The target is the ribosomal silencing factor RsfS from Bacillota: MDAGRVAQLAAQAVLEKKGIDPVILDLQGITLIADYFVIASGTSTVQVQAIAGRVEEILDAAGVELLHREGLEAARWVLLDYGAVVVHIFLEEERRFYDLERLWGDARRVAIESP

The starting binder is a 126-residue nanobody: QVQLVETGGGLVQPGGSLRLSCTASGFSFSLMAMNWVRQAPGKGLEWLSGINGLNGNTYYADSVKGRFTISRDNAKNTLYLQMNSLQPDDTAVYFCAKPAYPGFDPYEDLRGIGYWGQGTQVTVSS

Folding the sequences together gives this model.
Amino acid sequence: MDAGRVAQLAAQAVLEKKGIDPVILDLQGITLIADYFVIASGTSTVQVQAIAGRVEEILDAAGVELLHREGLEAARWVLLDYGAVVVHIFLEEERRFYDLERLWGDARRVAIESP
Amino acid sequence: QVQLVETGGGLVQPGGSLRLSCTASGFSFSLMAMNWVRQAPGKGLEWLSGINGLNGNTYYADSVKGRFTISRDNAKNTLYLQMNSLQPDDTAVYFCAKPAYPGFDPYEDLRGIGYWGQGTQVTVSS
């Protein structure tokens, strides 16, 4: 499946669980780490876990393999590594502290498609 | 399966230098913060240094600041610790450590460490 489509599905899963301010960053041509980051936040550790769980459900159903998952238990920063797409679900405070959006400020922001 | 393999330890005279290496596999090394910790004989774990994966920011315990330098090579999945001006109280087993979540907080890293390697012995003898 195209990496841009994977990023869209992940972002839509975030919205289903009322994730806050999801963004898709296009990292192609900027770094070899991934093609896209999807970044969003939740207001509680329970919501962060629910958002991450929904992303996994949607992408698994679409046949997209999760390579690695980090941070789900504490749910301060959950990382879902799908290879070309990496999904970051933060508590709001942690999102502001690590500030990946500033670190990758030169990346194009991709509009999230409506379902 | 997470694997961390430390190498580069050995016997060194006071004032000497060593460079430790840690090769990593089984996780997204370039996305994760990484740490060095040590355990002196009969002591608990002591956090020494950390490095963020994405921004590369480095952090040091006061006991090693100015003497030790952490670095990483993401292409080789390898973490390094350059240790200079070694003293006898630096004698310990040194571990490369991966946190349980991607972030790094120097004041909380011992509680957040999820995996360690087998360690490499550093002995500083007069």
């Amino acid at each position: 499946m195209d990496a841009g489509r994977v990023a869209q599905l992940a972002a839509q899963a975030v919205l289903e669980k009322k994730g806050i301010d999801p963004v898709i960053l296009d990292l192609q041509g900027i770094t070899l780490i991934a093609d896209y980051f999807v970044i969003a936040s939740g207001t509680s550790t329970v919501q962060v876990q629910a958002i991450a769980g929904r992303v996994e459900e949607i992408l698994d159903a679409a046949g997209v393999e999760l390579l690695h998952r980090e941070g789900l238990e504490a749910a301060r920063w959950v990382l879902l590594d799908y290879g070309a797409v990496v999904v970051h679900i933060f508590l709001e405070e942690e999102r502001r502290f690590y500030d990946l959006e500033r670190l990758w400020g030169d990346a194009r922001r991709v509009a999230i498609e409506s379902p | 399966q997470v694997q961390l393999v430390e190498t580069g330890g050995g016997l060194v005279q006071p004032g000497g230098s060593l460079r430790l290496s840690c090769t990593a596999s089984g996780f997204s090394f370039s996305l994760m913060a990484m740490n060095w910790v040590r355990q002196a004989p009969g002591k608990g774990l002591e956090w020494l240094s950390g490095i963020n994966g994405l921004n590369g920011n480095t952090y040091y315990a006061d006991s090693v600041k100015g003497r030790f330098t952490i670095s990483r090579d993401n292409a080789k999945n390898t973490l390094y610790l350059q240790m200079n001006s070694l003293q006898p109280d630096d004698t310990a087993v040194y571990f490369c450590a991966k946190p349980a979540y991607p972030g790094f907080d120097p004041y909380e890293d011992l509680r957040g460490i999820g995996y360690w390697g087998q360690g490499t012995q550093v002995t500083v003898s007069s």

The site on RsfS combines hydrophobic strand residues (Phe37, Trp77, Leu79) with helical ones (Tyr98, Leu100, Leu103) and the charges of Glu70, Arg76 and Asp81. The binder meets the hydrophobic surface with Leu31 in CDR1, Leu54 in CDR2 and Pro102 in CDR3. Numbering runs sequentially along each chain, without an antibody scheme. All structures and binding effects are computed, and none has been tested experimentally.

## Trial 1: L31I and P102L

Binder Leu31 rests against target Ile33, Leu79, Asp81 and Val86, and binder Pro102 against target Glu70, Trp77 and Leu79. With L31I and P102L in place, the target is predicted to be engaged far worse than by the starting design, which remains the running best. No reliable pose emerges. Either swap may spoil the fit around target Leu79.

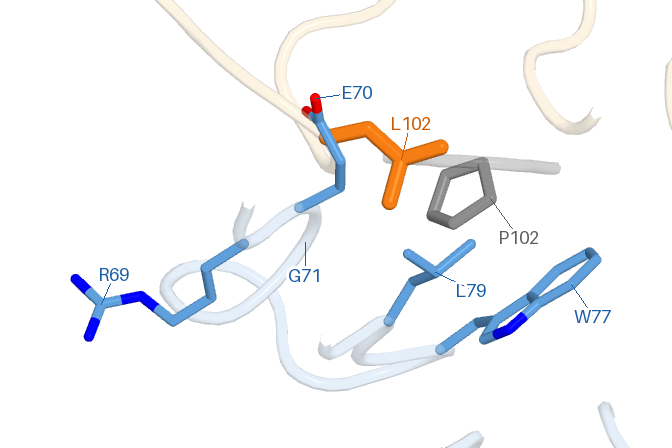
P102L overlaid on the earlier pose, with the old side chain gray, the new one orange and target residues, including Glu70, Trp77 and Leu79, blue. Dashes in these pictures mark polar contacts in a single prediction; some don't hold up in repeat predictions, and the text doesn't count them.

## Trial 2: N52F

Binder Asn52, in CDR2, has no consistent target contact. The predicted consequence of N52F is strengthened binding, and this variant becomes the running best. Phe52 lies against target Tyr98, which also gains a hydrogen bond from binder Tyr101, while binder Ser28 meets target His68. The new ring probably supplies aromatic packing that the small amide could not.

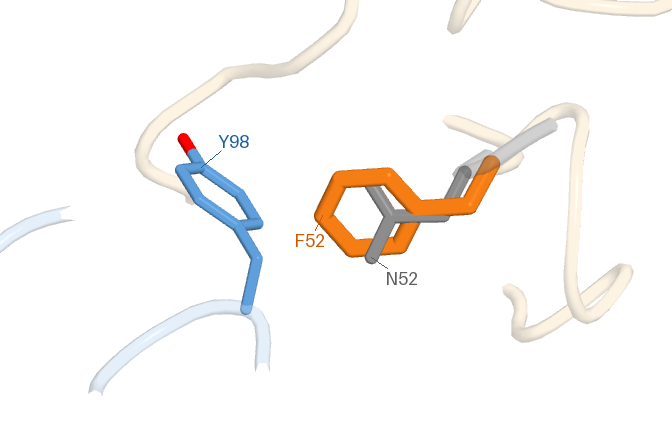
N52F beside target Tyr98.

## Trial 3: G26I and F52E

Binder Gly26, in CDR1, grazes target His68, while binder Phe52 covers target Tyr98. The G26I and F52E variant's predicted affinity sinks far below the running best. Its placement is uncertain. Trading a ring for a charge could forfeit the packing, but losing the flexible glycine may matter too.

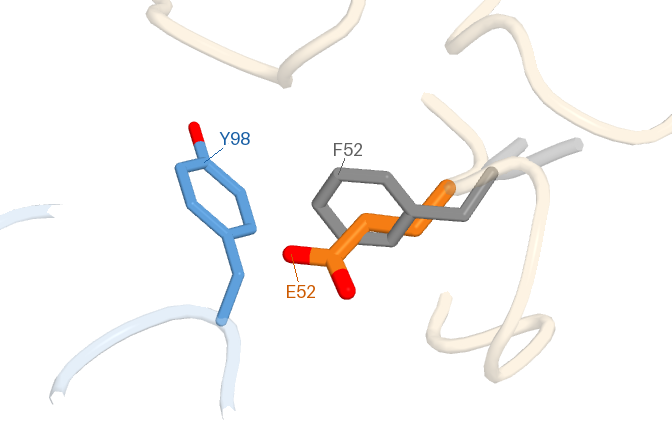
F52E beside target Tyr98.

## Trial 4: P102I and G103I

Binder Pro102 sits on the patch around target Trp77, and its neighbor Gly103 brushes target Trp77 and Tyr98. Following P102I and G103I, this binder is expected to bind far more weakly. There is no dependable pose to inspect, though two branched residues may be unable to reproduce a proline-glycine bend.

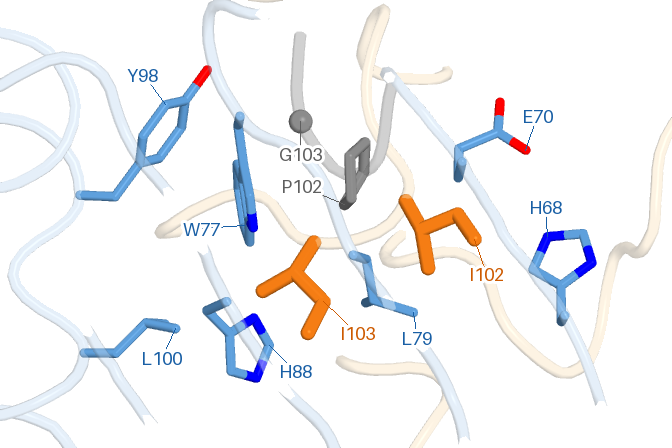
P102I and G103I near target Glu70, Trp77, Leu79 and Tyr98.

## Trial 5: F52I and P102M

These swaps replace the binder's rings facing target Tyr98 and Trp77, respectively. With F52I and P102M, the binder is predicted to underperform the running best by a wide margin. Met102 keeps proline's partners, but Ile52 makes no lasting contact, and binder Tyr101 loses its hydrogen bond. A poorer hold on target Tyr98 is a plausible cause, although neither swap is tested alone.

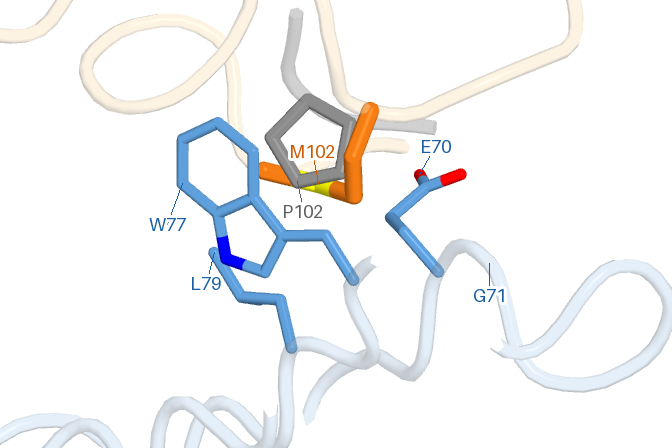
P102M with target Glu70, Gly71, Trp77 and Leu79.

## Trial 6: L54M and G103S

In the running best, Leu54 contacts target Ile33, Trp77 and Leu100, while binder Gly103 skims target Trp77 and Tyr98. L54M and G103S yield a far looser binder in the prediction. Met54 additionally reaches target Phe37 and His88, yet target Tyr98 loses both the packing of binder Phe52 and the hydrogen bond from binder Tyr101. Broader contact in one place apparently cannot repay those losses.

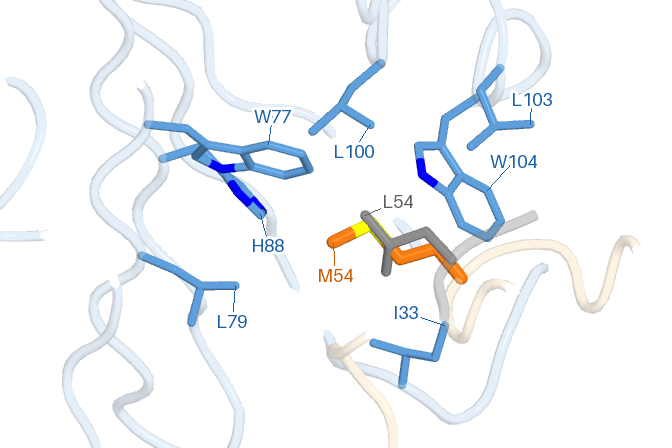
L54M among target Ile33, Trp77, His88 and Leu100.

## Trial 7: F52W and L54I

Both swaps fall in CDR2, where Phe52 meets target Tyr98 and binder Leu54 meets target Ile33, Trp77 and Leu100. With F52W and L54I in place, modeled engagement is worse than for the running best. Trp52 spans target Trp77 and Tyr98, and binder Ile54 trades target Ile33 for Leu103 and Trp104. Binder Tyr101 again loses its hydrogen bond, which may outweigh the added packing.

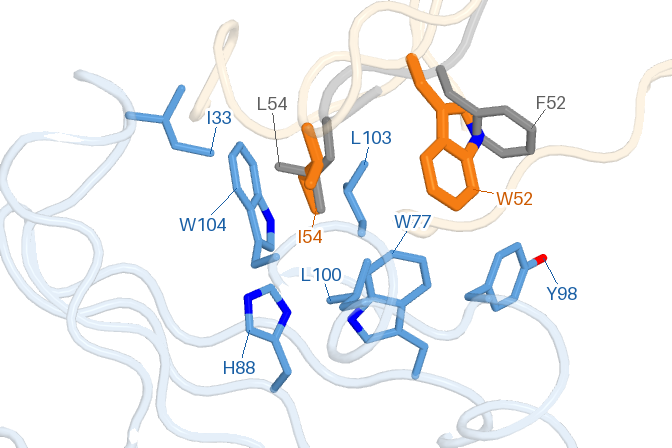
L54I and F52W near target Trp77, Tyr98, Leu100, Leu103 and Trp104.

## Trial 8: K98P and A100K

In CDR3, binder Lys98 forms a salt bridge with target Glu70, and binder Ala100 shares a backbone hydrogen bond with target Gly71. The computed consequence of K98P and A100K is greatly weakened binding. No trustworthy pose results. Proline cannot form the salt bridge and may distort the loop's base, while the relocated lysine apparently fails to compensate.

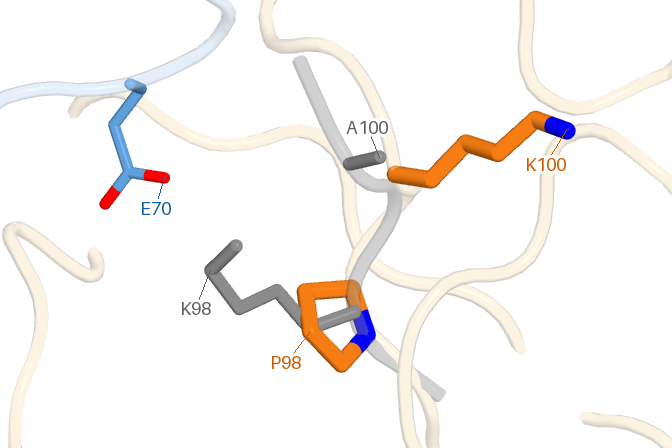
A100K and K98P overlaid on the earlier pose, beside target Glu70.

## Trial 9: F27L

Binder Phe27, in CDR1, makes only glancing contact with target His68 and Glu70. The F27L variant's predicted affinity falls far below the running best. Leu27 still grazes target His68, but binder Tyr101 no longer hydrogen-bonds to target Tyr98. The local contacts hardly explain so large a drop; phenylalanine may support the binder's own loops.

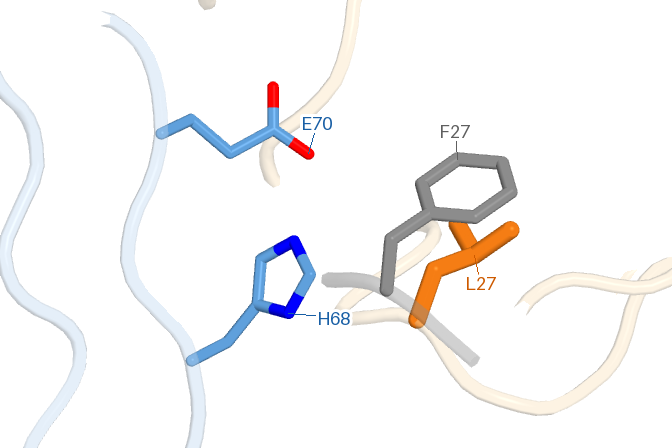
F27L near target His68 and Glu70.

## Trial 10: L54M and K98Y

Binder Leu54 lies on the hydrophobic surface around target Trp77, and binder Lys98 pairs with target Glu70. Following L54M and K98Y, this binder is predicted to bind much more weakly. It cannot be placed with confidence. Loss of the positive charge is a reasonable suspect, but L54M also appeared in an earlier setback.

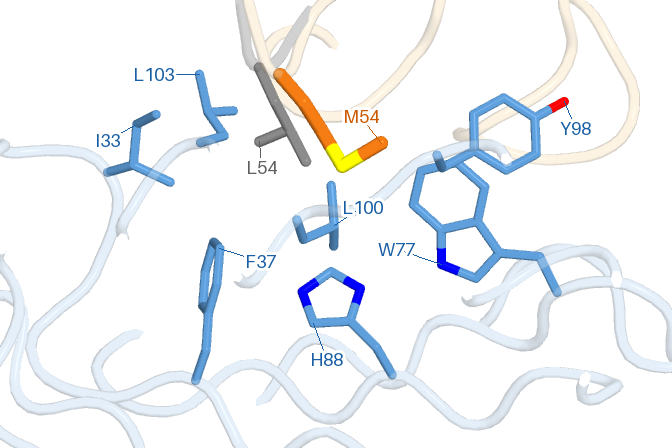
L54M overlaid on the earlier pose, near target Ile33, Phe37, Trp77 and Leu100.

## Trial 11: G26S and P102Y

Binder Gly26 lightly touches target His68, and binder Pro102 nestles against target Glu70, Trp77 and Leu79. Assessed with G26S and P102Y, the binder greatly underperforms the running best in the model. Its pose is unresolved. Tyrosine may not suit proline's compact space, although the glycine swap could contribute.

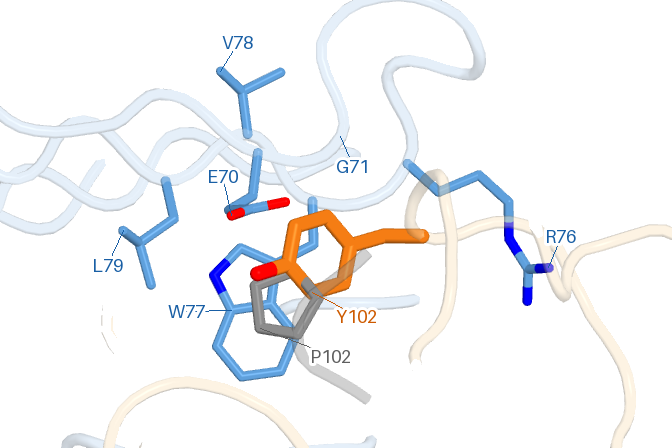
P102Y overlaid on the earlier pose, near target Glu70, Trp77 and Leu79.

## Trial 12: F104V

In the running best, CDR3 residue Phe104 only brushes target Tyr98. The swap under evaluation is F104V, and the result is predicted to be a looser binder. Val104 keeps that faint touch, so the contacts leave the decline unexplained. The N52F design remains the running best.

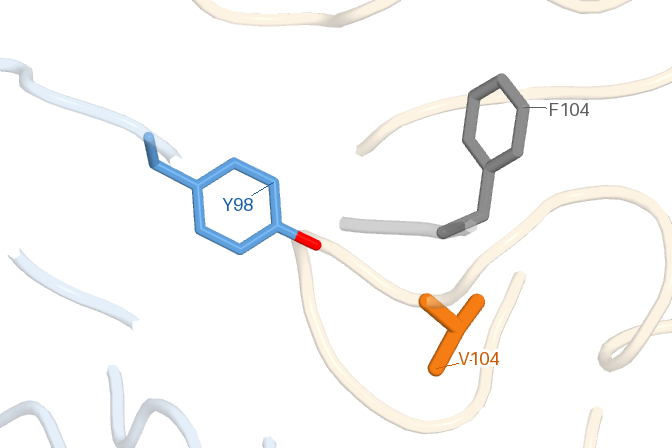
F104V beside target Tyr98.

## Trial 13: A100N and G112D

Binder Ala100 bonds through its backbone to target Gly71, while binder Gly112, also in CDR3, has no regular partner. With A100N and G112D in place, the target is predicted to be engaged better, and both swaps join the running best. Asn100 preserves the backbone bond, and Asp112 forms a salt bridge with target Arg76. That charge pair is a plausible source of the gain, but the two swaps' effects are not separated.

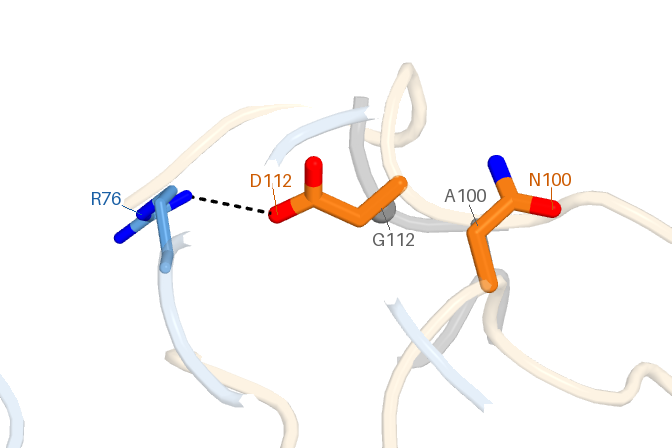
A100N and G112D with target Arg76.

## Trial 14: Y107D and D109T

Neither Tyr107 nor Asp109, in the binder's CDR3, holds a steady target contact. The predicted consequence of Y107D and D109T is strengthened binding, so both are carried forward. Neither new residue settles on the target, and binder Arg111 now approaches target Arg76, a normally unfavorable meeting of like charges. The contacts do not account for this gain.

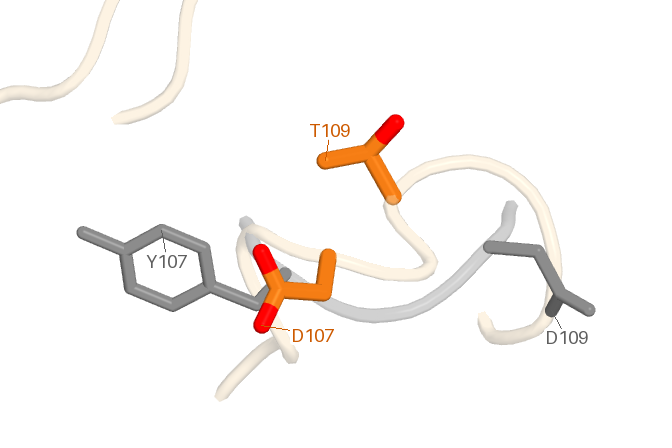
Y107D and D109T, with no target residue close enough to draw.

## Trial 15: G103I

Binder Gly103 lies just within reach of target Trp77 and Tyr98. The G103I variant's computed affinity sinks far below the running best. Ile103 presses on both rings, but target Tyr98 loses its packing and hydrogen bond with binder Tyr101 and its bond to the backbone of binder Phe104. Tyr101 bonds to target Arg76 instead. The added bulk probably disrupts an arrangement that glycine permits.

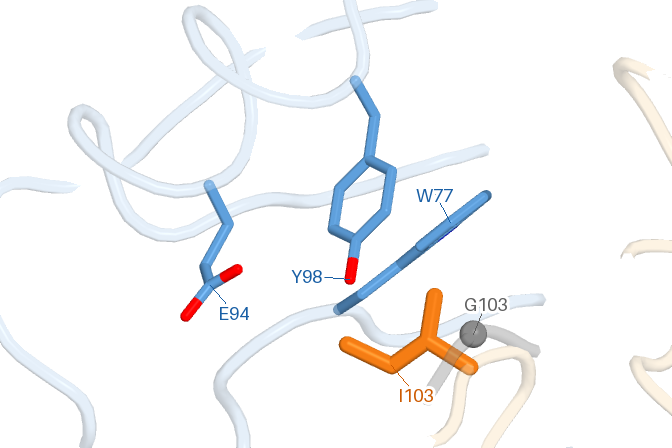
G103I with target Trp77, Glu94 and Tyr98.

## The overall best design

The best design comes from trial 14. It carries N52F, A100N, Y107D, D109T and G112D, and is predicted to bind far better than the start, with a confidently modeled interface.

Its sequence is: QVQLVETGGGLVQPGGSLRLSCTASGFSFSLMAMNWVRQAPGKGLEWLSGIFGLNGNTYYADSVKGRFTISRDNAKNTLYLQMNSLQPDDTAVYFCAKPNYPGFDPDETLRDIGYWGQGTQVTVSS

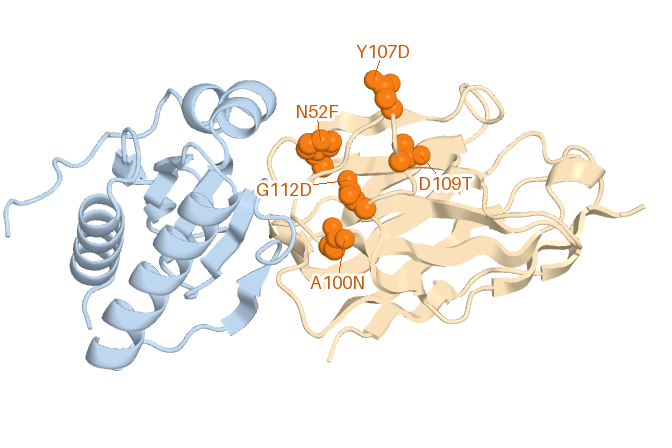
The final complex, with the target pale blue, the binder pale orange and side chains that differ from the start as orange spheres.

The predictions favor a hydrophobic center in which binder Leu31, Leu54 and Pro102 cover the surface around target Trp77 and Leu79. Beside it, target Tyr98 is best served by phenylalanine at binder position 52 and by hydrogen bonds from binder Tyr101 and the Phe104 backbone. Polar partners complete the interface: binder Lys98 for target Glu70, binder Asp112 for target Arg76, binder Ser28 for target Asp81, and the backbone of binder Asn100 for target Gly71. Binder Asp107 and Thr109 are favored together, for reasons that remain unclear.

The predictions argue against adding bulk at binder Gly103 or trading binder Phe27 or Phe104 for smaller aliphatic residues. Replacing binder Pro102 or Lys98 also fares badly, though these are only tried alongside other swaps. Above all, the models disfavor extra packing that comes at the expense of the contacts around target Tyr98.